Designing a minibinder against a heavy-metal-associated domain-containing protein

This site asks a binder to satisfy several kinds of chemistry at once. A helical stretch mixes small hydrophobic side chains with acidic ones, so covering it risks burying a charge without a partner. Nearby, an extended segment offers backbone hydrogen bonds, along with lysine and arginine side chains. The target is a heavy-metal-associated domain-containing protein from Pseudomonadota, possibly one domain of it, and the binder has 80 residues. All structures here are computer models, and every effect on binding is predicted from them rather than measured.

Target sequence: MRAFVCAAGFLLAIHGPPANACGHCVEDKIAAVYDHVIVTKAQAQGHPVAFFAIDGEIVQDETTRRAIETMVRSTNGVDQDSVRVSLELASISFSFDPKRARIAAVVNALGTRLSSKNLRLLELKILDHALPLKAVRTSPS

Starting binder: GKSYRVVLPFLLIKPRKDEDGDDYIVAAFNALVYDLESGKEERFYGRFERYDDEFEFVYYNPSYEYREFIEEVKELIEAQ

The two are predicted to dock like this:
Amino acid sequence: MRAFVCAAGFLLAIHGPPANACGHCVEDKIAAVYDHVIVTKAQAQGHPVAFFAIDGEIVQDETTRRAIETMVRSTNGVDQDSVRVSLELASISFSFDPKRARIAAVVNALGTRLSSKNLRLLELKILDHALPLKAVRTSPS
Amino acid sequence: GKSYRVVLPFLLIKPRKDEDGDDYIVAAFNALVYDLESGKEERFYGRFERYDDEFEFVYYNPSYEYREFIEEVKELIEAQ
């Protein structure tokens, strides 16, 4: 018997309450939109990478994901090829050029666009360097 | 038997308390799997939780392709 334990966002209540106190913690939201290639590229350009949660009810379909992605990409200061969106975890990440826009201005502009969908941004983390790769396993050697 | 490489570009380990006030550890990760024969790269993410001595996988976007690598990710996390 193999049982898959899902986070609160997907649940049929197969096992009763989840064992953890946070089904969709900040950590999970960042993990879902972390892209090492993007973070490394942003670091080389001197561009920070910002991580945000999306607060509100999100329609879970590809059209919605693309619409959010386009809104973020079109915001002044955002690096167009850097945008990652997770509807499942309700999170986004992007890098931005701090010489073109302060993060507060990016958040205000993006927040205004998202408010038409009754969605809000909550800051999670801003990174200005790539995290070290933890480990590598190659098989067969 | 395919040749592959597993790396963890993101790993965050943090102590937490559950609803009953019991301590546990969360390990949230983003992993890359490189198929060395095809050059294909795939990303997956999830979390592990540990109450006592062993991390248990709690959440992932279910794909049969990624299930084979969960134990390898667990081993990489435990080696930290």

Initially, the binder's first strand pairs with the target's backbone between Lys134 and Ser139. Binder Phe10, Asn30 and Tyr45 gather around target Ala31, while binder Arg16 and Arg47 form salt bridges with target Glu27 and Asp28. Each variant is built on the baseline, the best design so far, and compared with it. Changes always refer to binder residues.

With Phe55Trp, predicted binding is about the same. Neither ring makes steady contact with the target from this loop position, so the larger indole has no evident partner. The binder's pose shifts, but the baseline stays.

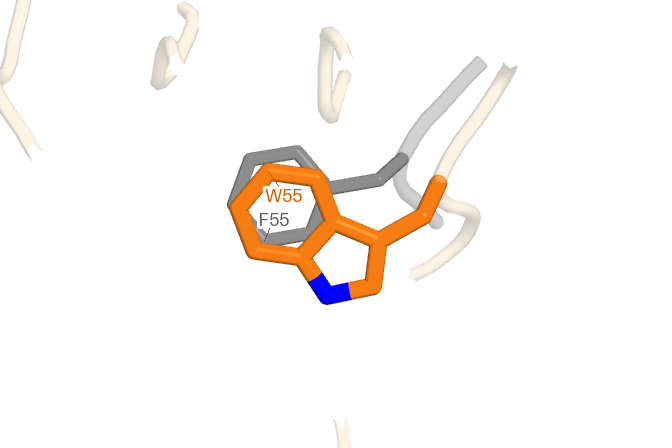
Phe55Trp, with no target residue near enough to draw; close-ups show old side chains in gray, new ones in orange and target residues in blue. Throughout, dashed lines are the polar contacts of just the one model drawn; the discussion ignores those that don't recur across predictions.

Glu19Phe/Glu41Gln leaves predicted binding essentially unchanged. In a loop, Glu19 grazes target Ala21, whereas Phe19 rests against target Ala19. On the fourth strand, Gln41 brushes target Val37, where the glutamate had no steady contact. Binder Leu8 also gains a backbone hydrogen bond with target Ala135. These additions bring no net benefit, and the pair is dropped.

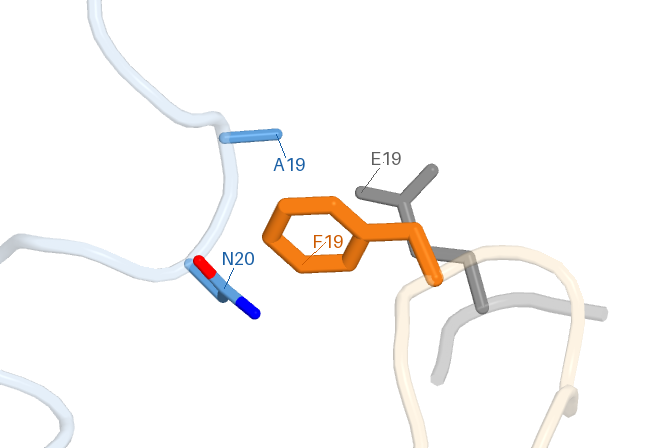
Glu19Phe beside target Ala19 and Asn20.

Phe10Lys/Leu36Thr makes predicted binding weaker. Phe10, on the second strand, fills a hydrophobic patch formed by target Ile30, Ala31, Tyr34 and Leu131, while loop residue Leu36 only skims target Thr138. The variant cannot be placed reliably on the target and is set aside. Putting a charge into that patch is the likelier cause, though the changes are not tested separately.

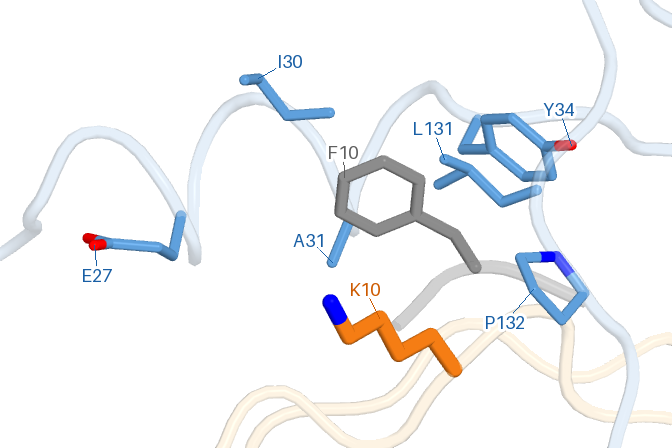
Phe10Lys among target Glu27, Ile30, Ala31, Tyr34, Leu131 and Pro132.

For Val6Ile, predicted binding holds level. This first-strand residue hydrogen-bonds to target Arg137 through its backbone, which either side chain allows, and both are beta-branched and suit a strand. The bond between binder Leu8 and target Ala135 appears again, but the baseline is unchanged.

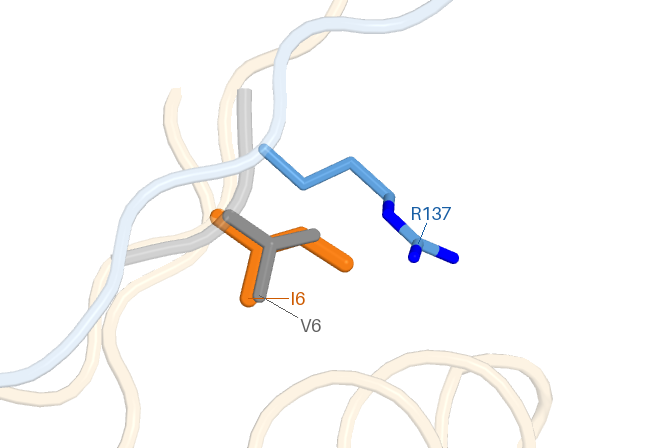
Val6Ile next to target Arg137.

Leu8Gly/Pro9Val/Phe10Tyr/Tyr24Phe gives weaker predicted binding. In the baseline, Leu8 pairs with and leans on target Lys134, Pro9 meets target His36, Phe10 occupies the hydrophobic patch, and Tyr24 lightly contacts target Cys22. No dependable complex emerges for the variant, which is discarded. Glycine and the loss of proline could loosen the turn between the first two strands, and a hydroxyl may suit the patch poorly, but no single change can be blamed.

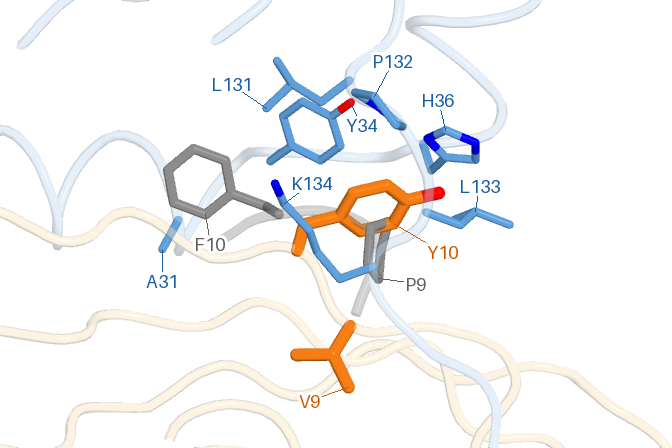
Phe10Tyr and Pro9Val laid onto the earlier pose, near target Ala31, Tyr34, His36 and Leu131 through Lys134.

Arg5Thr has no appreciable effect on predicted binding. The long arginine on the first strand lies against target Val136, whereas threonine only grazes Val136 and Arg137. The pose shifts and binder Lys14 loses its salt bridge with target Glu27, suggesting that neither contact is essential. The baseline stays.

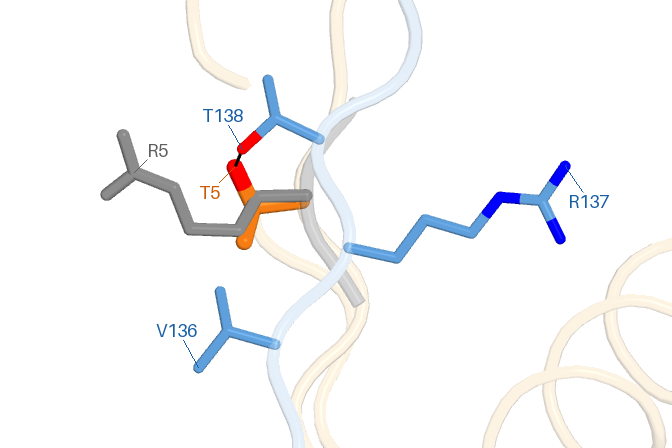
Arg5Thr alongside target Val136, Arg137 and Thr138.

With Val6Ile/Leu12Glu, predicted binding is stronger, and this variant becomes the baseline. Ile6 keeps the backbone bond to target Arg137, and Glu12, on the second strand, lies against target Glu27 as the leucine did. Binder Leu8 gains bonding and packing with target Ala135, binder Ala28 reaches target Asp28, and the Lys14 salt bridge disappears. Since Val6Ile alone makes no difference, Leu12Glu or the combination probably matters. The contacts do not explain why an acid is favored beside another acid.

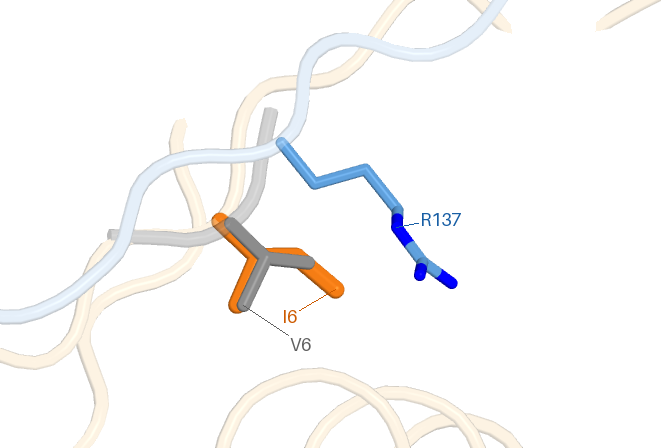
Val6Ile, from the Val6Ile/Leu12Glu variant, beside target Arg137.

Predicted binding is much the same with Phe29Tyr. Either ring, on the third strand, has only marginal contact with target Ala31, and the hydroxyl finds no target partner. The bridge from binder Lys14 to target Glu27 returns without apparent benefit, and the change is not kept.

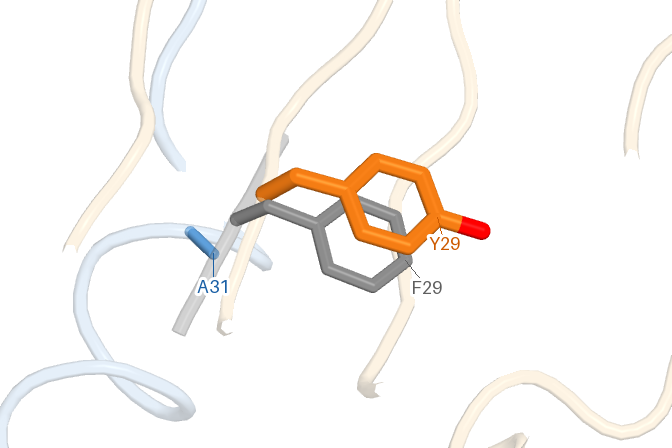
Phe29Tyr near target Ala31.

Val7Ile/Leu11Val/Arg47Tyr/Gln80Asp makes predicted binding far weaker. Beforehand, Val7 and Leu11 rest on target Val136 and Lys134, the terminal Gln80 skims target Lys134 and Ala135, and Arg47 reaches from the fourth strand to target Asp28. The variant has no trustworthy docked arrangement and is dropped. Tyrosine cannot replace the arginine's salt bridge, which is a plausible cause, although any of the four changes may contribute.

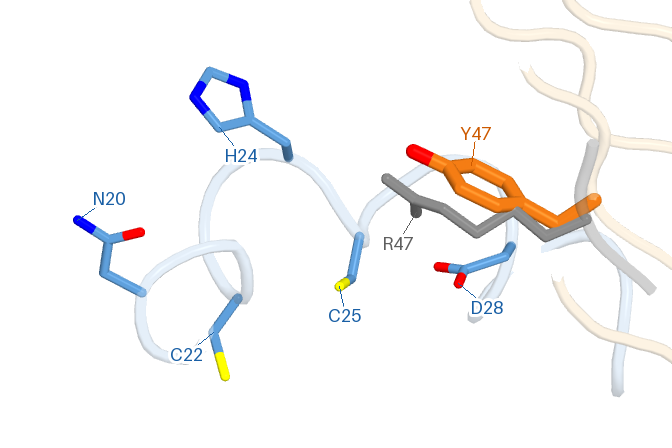
Arg47Tyr with target Asn20, Cys22, His24, Cys25 and Asp28.

For Asn30Trp/Glu72Gln, predicted binding is much weaker. Asn30, on the third strand, hydrogen-bonds to the backbone of target Ala31 and Tyr34, and Glu72, on the binder's helix, forms a salt bridge with target Arg137. Tryptophan is probably too bulky for the asparagine's place, and glutamine lacks the charge for the bridge. The variant's position on the target is too uncertain to separate these effects, and the baseline stands.

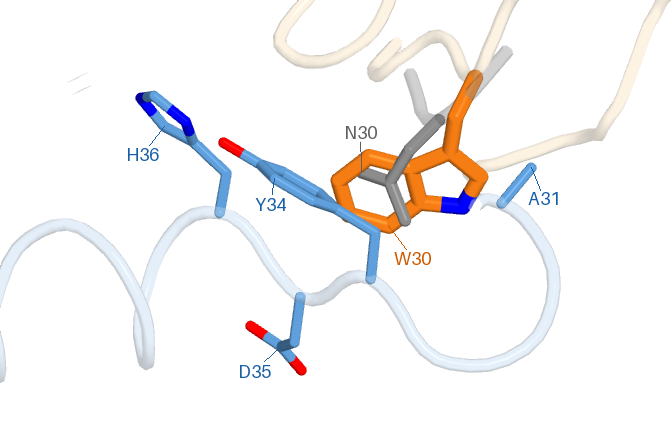
Asn30Trp by target Ala31, Tyr34, Asp35 and His36.

Tyr24Ile yields stronger predicted binding and is carried forward. The tyrosine, on the third strand, just reaches target Asn20, while isoleucine has no steady target contact. Binder Arg47 also loses its packing against target Asp28. The contacts therefore offer no explanation, although a beta-branched residue may support the binder's own strand.

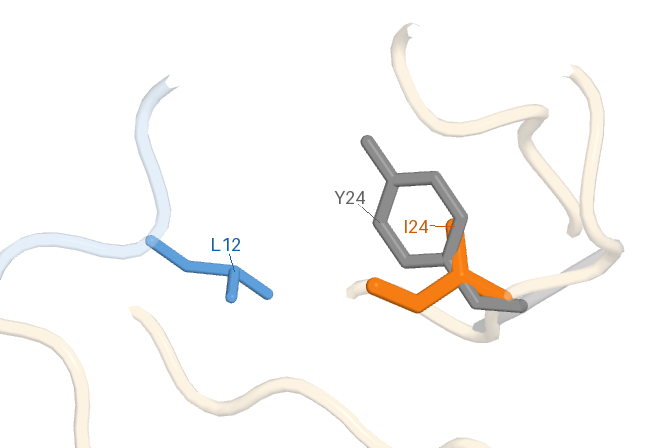
Tyr24Ile, with the old binder laid onto the new pose and target Leu12 drawn.

Glu41Gln makes predicted binding stronger and joins the baseline. The glutamate's slight contact with target Val37 goes, and binder Arg47 settles back against target Asp28. Removing a negative charge near an acidic surface might help. However, the same change brought no gain alongside Glu19Phe in the starting design, so any such benefit seems to depend on context.

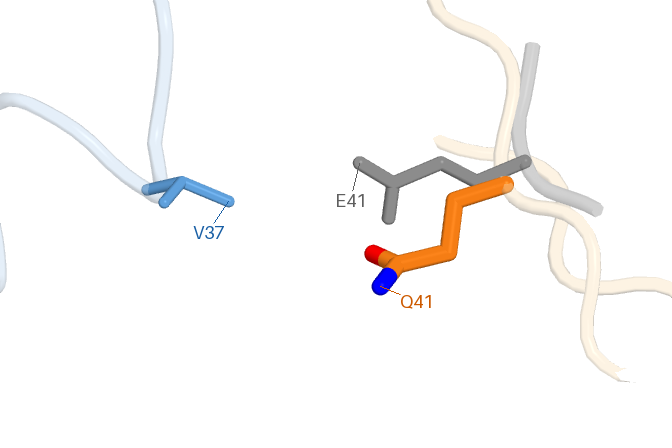
Glu41Gln near target Val37.

With Arg43Asn/Phe57Gln, predicted binding is weaker. Arg43, on the fourth strand, forms a salt bridge with target Asp35, although it also sits near the like charge of target Arg84. Asn43 only brushes target Tyr34 and Asp35, and binder Arg47 loses its packing on target Asp28. Position 57, on the fifth strand, has no steady target contact in either form. Losing the bridge without a firm replacement may explain the result, and the baseline stays.

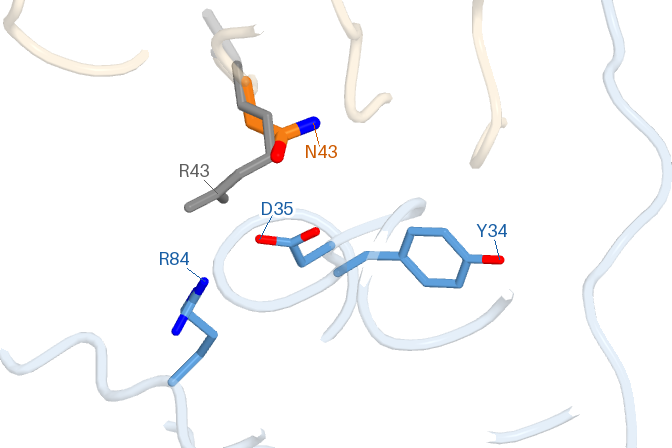
Arg43Asn with target Tyr34, Asp35 and Arg84.

Tyr45Met leaves predicted binding far weaker and is not kept. From the fourth strand, the tyrosine covers target Ala31, Ala32 and Leu89 and hydrogen-bonds to target Glu88. Methionine retains Ala32 and Leu89 but loses the others. Binder Asn30 also loses its packing on Ala31, and binder Glu72 its bridge to target Arg137. A broad, rigid ring probably seats the binder over these small alanines better than a flexible chain does.

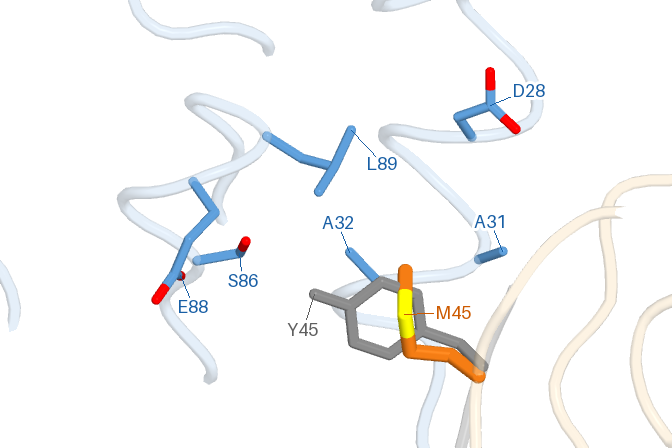
Tyr45Met among target Asp28, Ala31, Ala32, Ser86, Glu88 and Leu89.

Tyr60Asn leaves predicted binding about where it was. The tyrosine, on the fifth strand, lies against target Asp28 and Leu89, and asparagine keeps no steady contact. Unlike Tyr45, this ring appears dispensable despite touching the target. The baseline is retained.

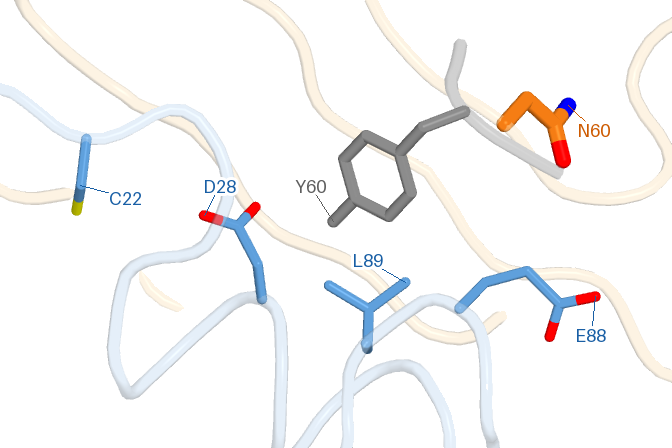
Tyr60Asn near target Cys22, Asp28, Glu88 and Leu89.

Val7Glu/Arg43Asn/Phe44Ile/Phe57Gln gives stronger predicted binding and becomes the baseline. Glu7 lies against target Leu133, where valine met Val136. Asn43 now hydrogen-bonds to target Asp35, without the arginine's charge near target Arg84. Positions 44 and 57 have no steady target contact before or after. Binder Pro9 gains packing on Leu133 and a backbone hydrogen bond to target Lys134, while binder Leu11 leaves Lys134. Because Arg43Asn/Phe57Gln alone weakens predicted binding, Val7Glu, Phe44Ile or both apparently tip the balance, perhaps by adjusting how the sheet sits.

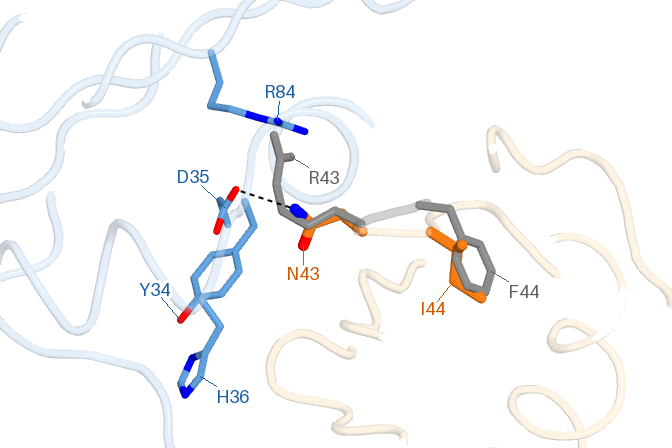
Arg43Asn and Phe44Ile, with the old binder laid onto the new pose, near target Tyr34, Asp35, His36 and Arg84.

With Asn30Gly/Tyr45Phe, predicted binding is much weaker, and the baseline stays. Glycine gives up the asparagine's hydrogen bonds to the backbone of target Ala31 and Tyr34, keeping only slight contact with Ala31. Phe45 covers target Ala31 and Ala32 just as this baseline's tyrosine does. Binder Pro9 loses its bond to target Lys134, and binder Ala28 its contact with target Asp28. The contacts point toward Asn30Gly, though neither change is tested alone.

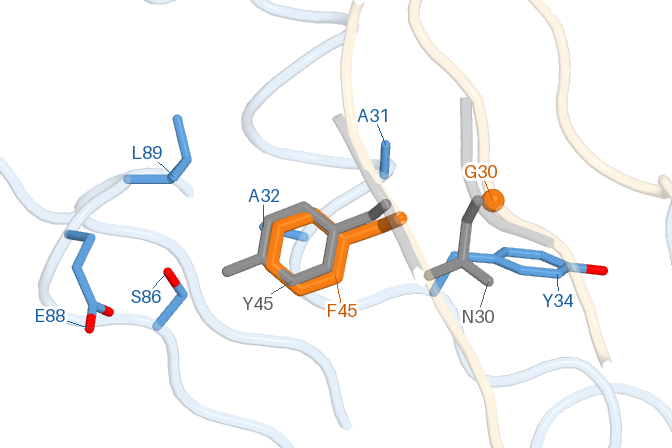
Tyr45Phe and Asn30Gly with target Ala31, Ala32, Tyr34, Ser86, Glu88 and Leu89.

The best design overall carries Val6Ile/Val7Glu/Leu12Glu/Tyr24Ile/Glu41Gln/Arg43Asn/Phe44Ile/Phe57Gln. Its predicted binding is far stronger than the starting design's, and its interface is modelled with confidence.

Final binder: GKSYRIELPFLEIKPRKDEDGDDIIVAAFNALVYDLESGKQENIYGRFERYDDEFEQVYYNPSYEYREFIEEVKELIEAQ

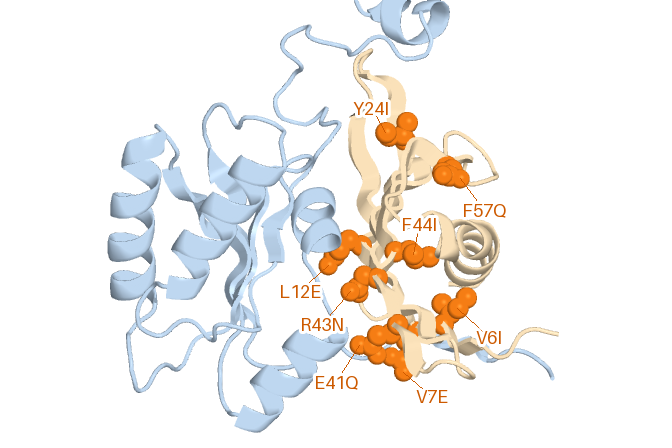
The whole final complex, with the target in pale blue, the binder in pale orange and side chains that differ from the start as orange spheres.

The predictions favor a binder that pairs a strand with the target's backbone from Lys134 to Ser139, through binder positions 4, 6 and 8, and holds three side chains around target Ala31. These are a hydrophobic ring at position 10, facing target Ile30, Tyr34 and Leu131; a compact hydrogen-bonding amide at 30, reaching the target's backbone; and tyrosine at 45, covering the alanines. Only position 45 is tested alone, so the case for the other two rests on contacts and combined changes.

Around this core, the favored design matches charges, with binder Arg16 and Arg47 facing target Glu27 and Asp28, and binder Glu72 and Glu75 facing target Arg137. Asparagine at 43 can serve target Asp35, but only with suitable accompanying changes. At the margins, the predictions favor isoleucine at 24 and glutamine at 41, neither of which steadily touches the target. They caution against a charge at 10, bulk or glycine at 30, a flexible chain at 45, and giving up the charges at 47 and 72, while extra aromatic bulk at the rim shows no predicted benefit.